# Side-chain variants of an antibody Fv against rrc-1

The target is the GTPase-activating protein rrc-1 of Caenorhabditis elegans: LELTDLYMRTGKKVPVIVEKCCASIEDQGIVTGIYRQCGIQSNIQRLRAKFDSGAEPDLHEFGQRDIYSVSSLLKQYFRQLPNPLFTYQAYPKLIEAFEKEDSLSEKVESLRFSLETMPEAHYRTAKFLMEHLTRLCKSKSLTDMTSKNLAIVWSPNLFRPPPTLNGADTHLLSGLNVHTAICDFFIENSESLF

The starting antibody Fv is: VH: QVQLVQSGSELKKPGASVKVSCKASGYTFTDYYMNWVRQAPGQGLEWMGGIDTDLGKPNYADDFTGRFVFSLDTSVSTAYLQISSLKAEDTAVYYCARDDFHDLGYYFDYWGQGTLVTVSS VL: DIVMTQSPDSLAVSLGERATINCKSSQSVLHSPNNKNYLAWYQQKPGQPPKLLIYWASTRESGVPDRFSGSGSGTDFTLTISSLQAEDVAVYYCQQYRNFITFGQGTKLEIK

Modelled complex:
Amino acid sequence: LELTDLYMRTGKKVPVIVEKCCASIEDQGIVTGIYRQCGIQSNIQRLRAKFDSGAEPDLHEFGQRDIYSVSSLLKQYFRQLPNPLFTYQAYPKLIEAFEKEDSLSEKVESLRFSLETMPEAHYRTAKFLMEHLTRLCKSKSLTDMTSKNLAIVWSPNLFRPPPTLNGADTHLLSGLNVHTAICDFFIENSESLF
Amino acid sequence: QVQLVQSGSELKKPGASVKVSCKASGYTFTDYYMNWVRQAPGQGLEWMGGIDTDLGKPNYADDFTGRFVFSLDTSVSTAYLQISSLKAEDTAVYYCARDDFHDLGYYFDYWGQGTLVTVSS
Amino acid sequence: DIVMTQSPDSLAVSLGERATINCKSSQSVLHSPNNKNYLAWYQQKPGQPPKLLIYWASTRESGVPDRFSGSGSGTDFTLTISSLQAEDVAVYYCQQYRNFITFGQGTKLEIK
């Protein structure tokens, strides 16, 4: 289900699964390698099924037992969005703005402008997620997860080049590097960007 | 008091069908997954799969994706196992067993008493 | 699939003596990030359904006597009955739940 369609159906700009998983991670997920370590696939499947049915499971006891399945579920949710979080439509502009040789303040302004072109559901959800990851970075001494470490594991779930760029995206390895770099930049500068 | 009560033994001919029931009591039926476990005579335990009692979604082990159907009637807190096109090798005791979603373990704290299904010509 | 292999297939132990049943998995059932071993033990007396004894490798289910204990980690696990009672005559099964569900082949325990 697309984020815009979910927003139109529910009136919620941030999906319940995103809100509940982020809250669970901030409550119970200040643990070594959060988002880097995988959960248990059967637990992820069972939990995903509950959210897909429209249920709002209480994650408190679940997170006490297997918080890494909660974090794995959240990454999976974003990976499976039909239009990625930062959208196919904004992707070229975001990459262009990030790669331009600008001052920090100019780069932030260009990225802000491009982010504001996204549909409201995407913008609000991106803001929520990036702010969550920024807060999580404050606990890196406990988690061993720096902003760069989080960007490495999160960027594949957040960015996909549009199909019309396949012929233009001949440098797949450099594309992967830029996704990590822009994701790290978003985590480090979320307060200025959103 | 948690209790899982299964239907009685069945004697069937090859090619017939059987439906085993498992009635739960003493707990909220939809808070726990229901599983089916097979034990052929003199043999060990074999997990057949389970069903999400809240969603009604079955999950079958690989060897049990054909002739075996899990179903529910939540109004009477009952799970069912249906086996079609019965074969002699289906002769076994069939157990229902529950597991707790929130405990995140596929270990089974309560079991039904078992239902013997005998298939012979 | 994670294959569970028990040893021995059967054993006979005198009343009051220690019984030891081993279970080995083909792959680790420890989830290192959670620091949990996804391993359970069941007792099945003749004509009865299995009864849960131990879960998470070493946690005793409520109502299970103190003489039953579980130990081990990763791929090697042990069920110990410290002082065998007559009512402990049964087949014992280990079960992993790290990746789907598989049971060991069972170990038959008899009075010597």
């Amino acid at each position: 289900l697309e984020l815009t369609d979910l927003y139109m159906r529910t009136g919620k700009k941030v999906p319940v699964i995103v809100e509940k998983c982020c809250a669970s991670i901030e409550d119970q997920g200040i643990v070594t390698g959060i988002y880097r370590q995988c959960g248990i696939q059967s637990n992820i499947q069972r939990l995903r099924a509950k959210f897909d049915s429209g249920a709002e499971p209480d994650l408190h006891e679940f997170g006490q037992r297997d918080i890494y399945s909660v974090s794995s579920l959240l990454k999976q949710y974003f990976r499976q969005l039909p239009n990625p979080l930062f959208t196919y439509q904004a992707y070229p502009k975001l990459i262009e703005a990030f790669e331009k040789e600008d001052s920090l303040s100019e780069k932030v302004e260009s990225l802000r402008f491009s982010l504001e072109t996204m549909p409201e559901a995407h913008y609000r959800t991106a803001k929520f997620l990036m702010e969550h990851l920024t807060r999580l970075c404050k606990s890196k001494s406990l988690t061993d997860m720096t902003s760069k470490n989080l960007a490495i594991v999160w960027s594949p779930n957040l960015f996909r080049p549009p199909p019309t760029l396949n012929g233009a995206d001949t440098h797949l390895l450099s594309g992967l590097n830029v996704h990590t770099a822009i994701c790290d930049f978003f985590i480090e500068n979320s307060e200025s960007l959103f | 008091q948690v209790q899982l009560v299964q239907s009685g033994s069945e004697l069937k001919k090859p090619g017939a069908s059987v439906k085993v029931s498992c009635k739960a009591s003493g707990y909220t039926f939809t808070d726990y997954y229901m599983n089916w476990v097979r034990q052929a005579p003199g043999q060990g335990l074999e997990w057949m799969g389970g069903i999400d009692t809240d969603l009604g979604k079955p999950n079958y082990a690989d060897d049990f994706t054909g002739r075996f159907v899990f179903s529910l009637d939540t109004s009477v807190s009952t799970a069912y196992l249906q086996i079609s096109s019965l074969k002699a090798e289906d002769t076994a005791v069939y157990y229902c067993a529950r597991d707790d979603f929130h405990d995140l373990g596929y270990y089974f704290d309560y079991w039904g008493q078992g239902t013997l299904v005998t298939v012979s010509s | 699939d994670i294959v569970m292999t028990q040893s021995p297939d059967s054993l006979a132990v005198s009343l009051g003596e220690r019984a030891t049943i081993n279970c080995k998995s083909s792959q680790s059932v420890l989830h290192s990030p959670n620091n949990k071993n996804y391993l359970a033990w069941y007792q099945q007396k003749p004509g009865q359904p299995p009864k849960l004894l131990i879960y998470w490798a070493s946690t005793r289910e409520s109502g299970v006597p103190d003489r039953f204990s579980g130990s081990g980690s990763g791929t090697d696990f042990t069920l110990t009955i410290s002082s065998l009672q007559a009512e402990d005559v049964a087949v014992y099964y280990c079960q992993q739940y790290r990746n789907f569900i598989t049971f060991g082949q069972g170990t038959k325990l008899e009075i010597k």

The largely helical site combines basic residues (Arg46, Lys50, Arg65), acidic ones (Glu61, Asp66) and hydrophobic ones (Ile40, Phe62). Binder residues are labelled heavy or light, and unlabelled residues are the target's. Numbering is sequential along each chain. All structures and binding effects are computed rather than measured.

## Heavy p.Gly50Ile / heavy p.Phe101Trp / light p.Tyr38Gln

The first trial alters heavy Gly50, which has no stable target contact, heavy Phe101, which lies against Arg46, Leu47, Lys50 and Phe62, and light Tyr38, which meets Ile40. The variant's predicted affinity decreases sharply. No reliable bound arrangement emerges, and the loss cannot be assigned to one edit.

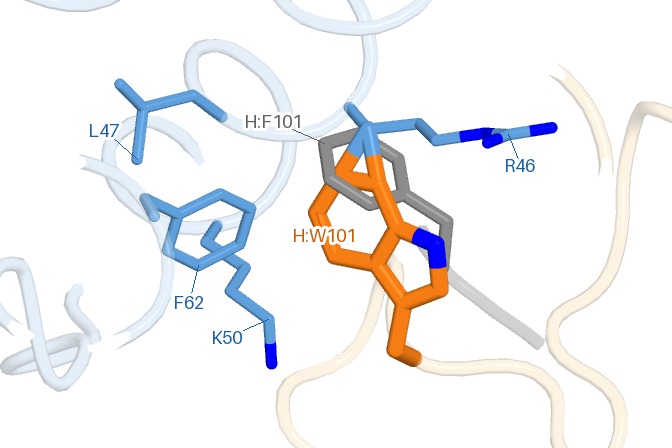
Heavy p.Phe101Trp near Arg46, Leu47, Lys50 and Phe62, with the old binder superposed on the new pose (old side chain gray, new orange, target blue). Only one of the repeated predictions is pictured each time, with dashes for its possible hydrogen bonds; the discussion ignores those that don't recur across predictions.

## Heavy p.Tyr33Gln / heavy p.Gly50Met / heavy p.Leu104Val

Heavy Gly50 now changes alongside heavy Tyr33, which rests on Arg46, and heavy Leu104, which touches Asn43, Phe62, Arg65 and Asp66. Carrying these edits, the Fv is probably a much weaker binder than the starting design. The modelled complex is too uncertain to show why.

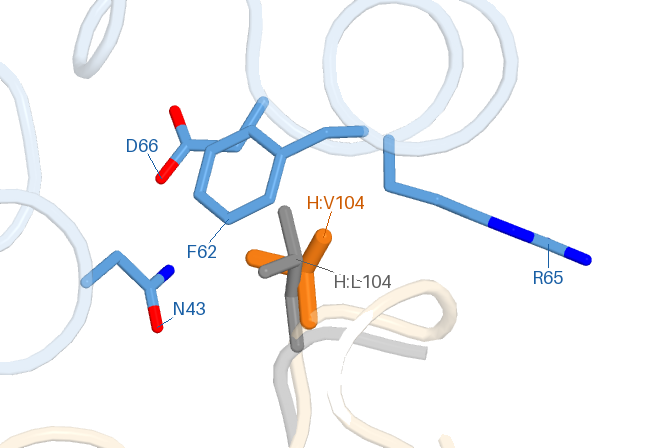
Heavy p.Leu104Val with Asn43, Phe62, Arg65 and Asp66.

## Heavy p.Gly50Glu / heavy p.Leu55Thr / light p.Arg98Tyr

This trial edits heavy Gly50 together with heavy Leu55, which contacts Ala49 and Ser53, and light Arg98, which contacts Ile40. Our calculations indicate that the combination favors complex formation, and it becomes the working design.

Heavy Glu50 forms a salt bridge with Arg46, heavy Thr55 retains Ser53, and light Tyr98 stays on Ile40. The new charge pair plausibly contributes, although no variant isolates it.

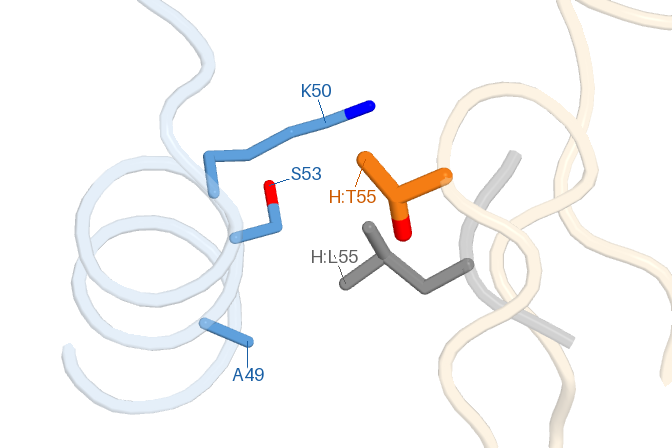
Heavy p.Leu55Thr with Ala49, Lys50 and Ser53.

## Light p.Phe100Arg

In CDR-L3, light Phe100 sits against Ser42 and Gln45. The takeaway for arginine here is that predicted binding deteriorates. Its backbone hydrogen-bonds to Ser42, but the ring's packing is gone, suggesting that a flexible, charged chain covers this surface poorly.

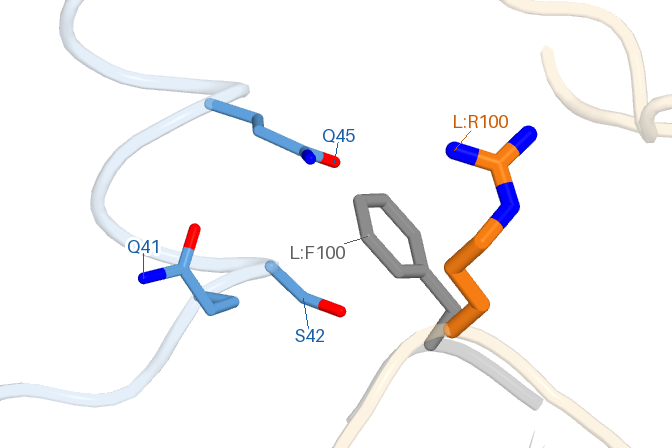
Light p.Phe100Arg with Gln41, Ser42 and Gln45.

## Light p.His31Ser

Light His31, in CDR-L1, lies over Gly39 and Ile40 and hydrogen-bonds to Asp66. With serine in its place, modelled binding is impaired. Serine only grazes Ile40 and is probably too short to span these loop residues.

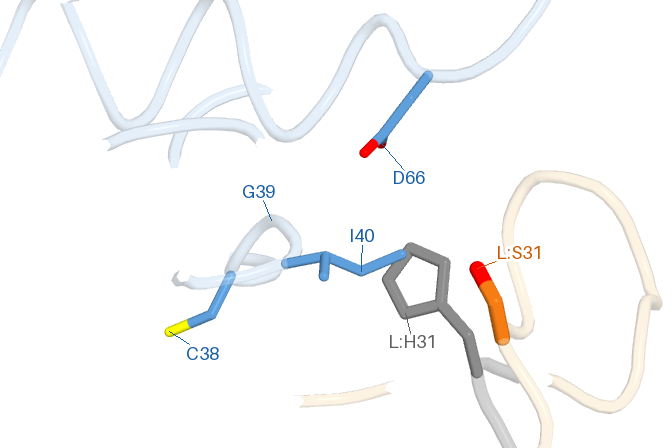
Light p.His31Ser with Cys38, Gly39, Ile40 and Asp66.

## Light p.His31Tyr

The same histidine, bridging Gly39, Ile40 and Asp66, next becomes tyrosine. The complex is likely tighter than with the working design, and the edit is carried forward.

Tyrosine preserves those contacts and adds packing against Asp66, so a larger ring with a polar tip appears to suit the site. Elsewhere, heavy Tyr106 shifts its hydrogen bonding from Arg46 to Asn43, and heavy Asp103 loses its salt bridge with Arg65.

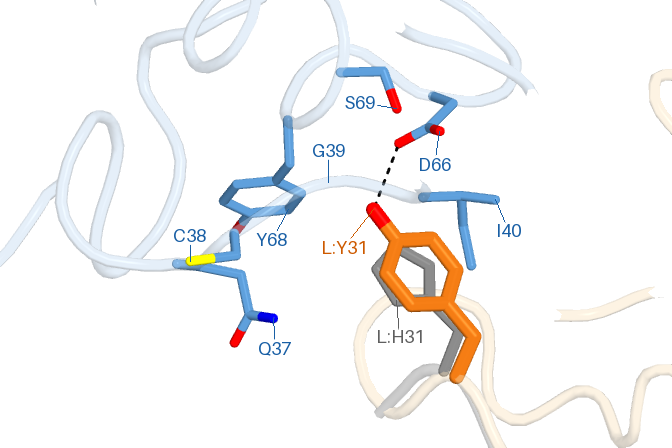
Light p.His31Tyr with Gly39, Ile40, Asp66 and neighboring residues.

## Heavy p.Tyr106Pro

Proline replaces heavy Tyr106, a CDR-H3 residue that rests on Ser42, Asn43 and Arg46 and hydrogen-bonds to the side chain and backbone of Asn43. The variant's computed affinity decreases greatly. Proline makes only glancing contact with Ser42 and Arg46. The missing ring and hydrogen bonds are a likely cause, and proline may also constrain the loop unfavorably.

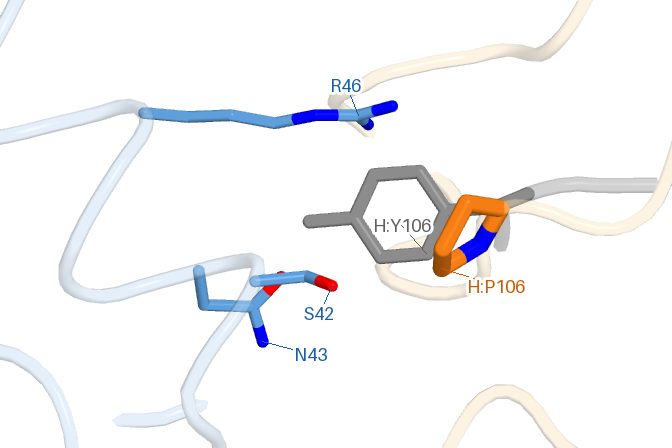
Heavy p.Tyr106Pro with Ser42, Asn43 and Arg46.

## Light p.Phe100His

In the working design, light Phe100 contacts Gln45 while its backbone hydrogen-bonds to Ser42. Carrying histidine there, the Fv is probably a weaker binder. The smaller, more polar ring merely brushes Gln41, Ser42 and Gln45, which suggests that aromatic character alone is insufficient.

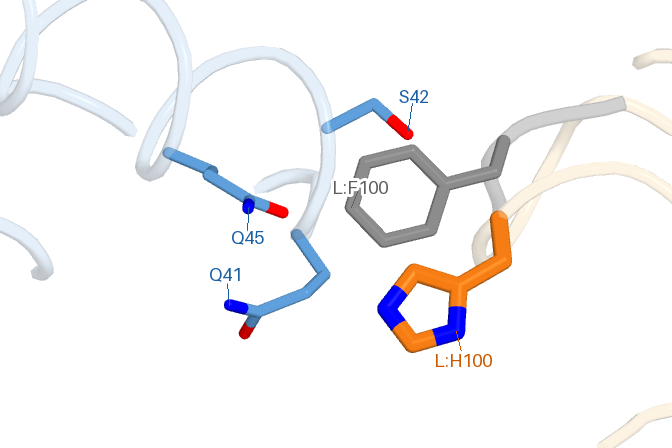
Light p.Phe100His with Gln41, Ser42 and Gln45.

## Light p.Tyr98Trp

Light Tyr98 leans on Ile40. Our calculations indicate that tryptophan at this position disfavors complex formation. It also contacts Ile40, so the local contacts do not explain the result. The cost may be indirect, since heavy Tyr106 trades its hydrogen bonds to Asn43 for one to Arg46, and light Pro33 loses Gln37.

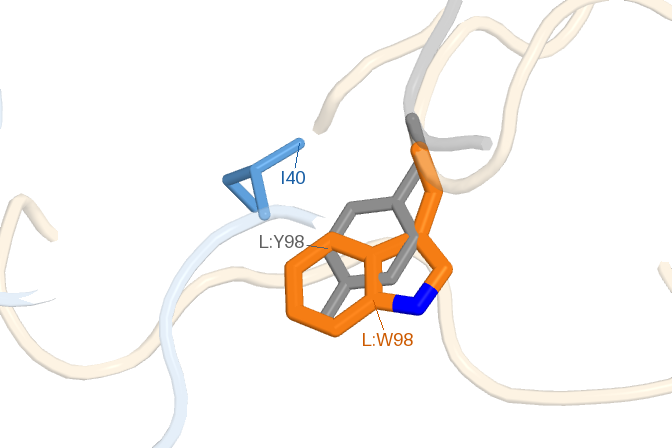
Light p.Tyr98Trp with Ile40.

## Light p.Phe100Trp

Tryptophan now replaces light Phe100 at its contact with Ser42 and Gln45. The takeaway is that predicted binding improves, and the edit joins the working design.

The indole covers both residues and hydrogen-bonds to Gln45, which loses its bond to heavy Asn59. Arginine and histidine can also donate hydrogen bonds, so the advantage probably lies in combining a donor with a broad packing face.

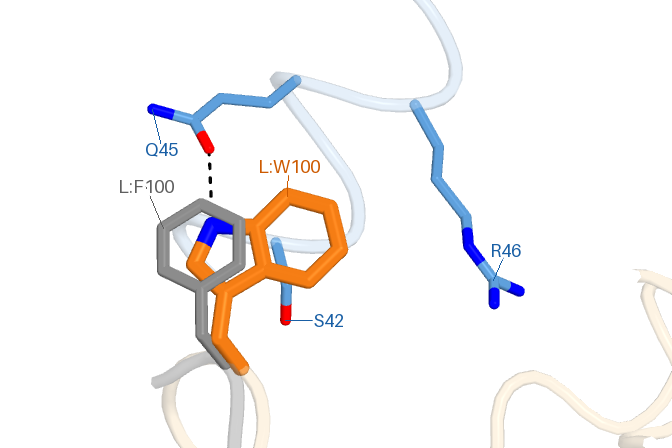
Light p.Phe100Trp with Ser42, Gln45 and Arg46.

## Heavy p.His102Asp

Heavy His102, in CDR-H3, touches and hydrogen-bonds to Glu61, while its backbone bonds to Arg65. With aspartate substituted, modelled binding is severely impaired. The new carboxylate lies close to Glu61, making repulsion a likely cause. Heavy Tyr106 also loses contacts with Ser42 and Asn43.

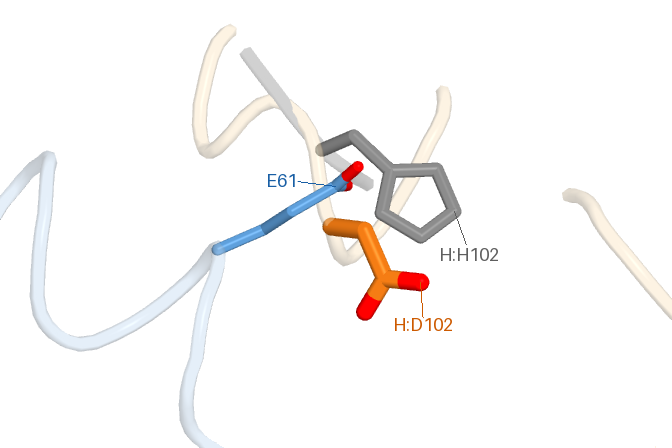
Heavy p.His102Asp with Glu61.

## Heavy p.His102Tyr

The same heavy His102, partner to Glu61 and Arg65, is changed to tyrosine. The complex is likely tighter than with the working design, and the edit is retained.

Tyrosine keeps the backbone bond to Arg65, extends across Asp58, Glu61 and Phe62, and hydrogen-bonds to the Asp58 backbone. A long, neutral aromatic apparently covers this acidic patch without a charge penalty.

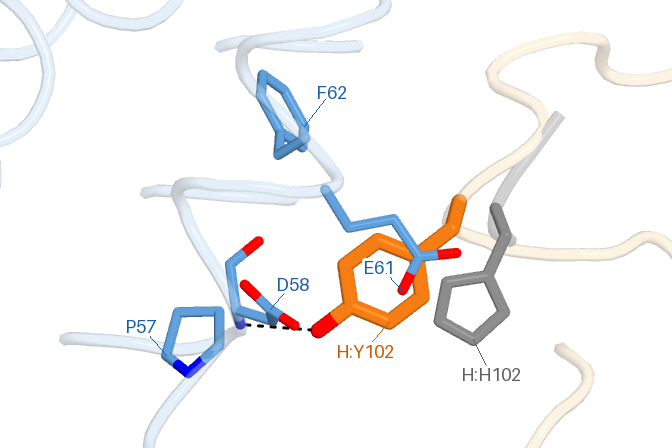
Heavy p.His102Tyr with Pro57, Asp58, Glu61 and Phe62.

## Heavy p.Tyr102Asn

Asparagine replaces heavy Tyr102, which spans Asp58, Glu61 and Phe62. The variant's predicted affinity decreases. Contact with Glu61 and the backbone bond to Arg65 survive, but the residue no longer reaches Asp58 or Phe62, and heavy Phe101 loses Arg46 and Phe62. Neutral polarity seems to be insufficient without the ring's reach.

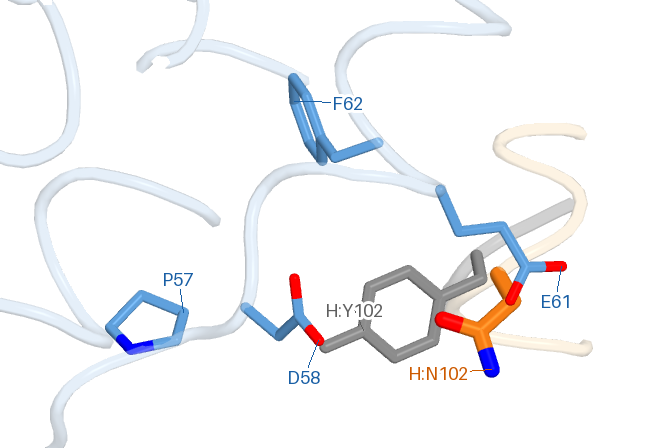
Heavy p.Tyr102Asn with Pro57, Asp58, Glu61 and Phe62.

## Light p.Ser32Gln

Light Ser32, in CDR-L1, has only marginal contact with Gln37. Carrying glutamine there, the Fv is expected to bind about as well as the working design, which keeps serine. Glutamine finds no lasting target partner, consistent with a peripheral position.

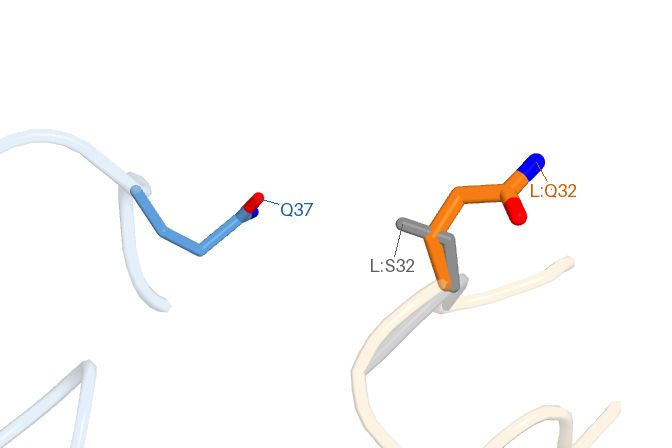
Light p.Ser32Gln with Gln37.

## The resulting design and the preferences of rrc-1

The best design carries heavy p.Gly50Glu / heavy p.Leu55Thr / heavy p.His102Tyr / light p.His31Tyr / light p.Arg98Tyr / light p.Phe100Trp. It is predicted to bind far better than the starting design, through a confidently modelled interface.

Its sequence is: VH: QVQLVQSGSELKKPGASVKVSCKASGYTFTDYYMNWVRQAPGQGLEWMGEIDTDTGKPNYADDFTGRFVFSLDTSVSTAYLQISSLKAEDTAVYYCARDDFYDLGYYFDYWGQGTLVTVSS VL: DIVMTQSPDSLAVSLGERATINCKSSQSVLYSPNNKNYLAWYQQKPGQPPKLLIYWASTRESGVPDRFSGSGSGTDFTLTISSLQAEDVAVYYCQQYYNWITFGQGTKLEIK

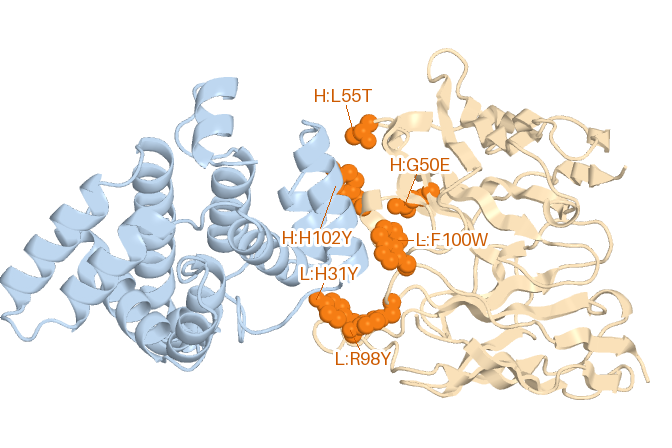
The final complex, with the target pale blue, the binder pale orange and side chains that differ from the start as orange spheres.

The predictions favor a binder that meets the basic helix with carboxylates: heavy Glu50 and heavy Asp99 pair with Arg46, and heavy Asp52 and heavy Asp54 with Lys50. Heavy Tyr33 and heavy Phe101 add rings against Arg46, heavy Leu104 contacts Phe62, and light Tyr38 meets Ile40, although none of these residues is tested alone.

Single edits support aromatics of a particular size and polarity. The predictions favor tyrosine at light 31 over Gly39, Ile40 and Asp66, at heavy 102 along the acidic patch, and at heavy 106 beside Ser42 and Asn43, with tryptophan at light 100 against Gln45. They argue against smaller side chains at these positions, arginine at light 100 and enlarging light Tyr98 to tryptophan. Among single edits, the ones most to avoid are proline at heavy 106 and a negative charge at heavy 102, facing Glu61.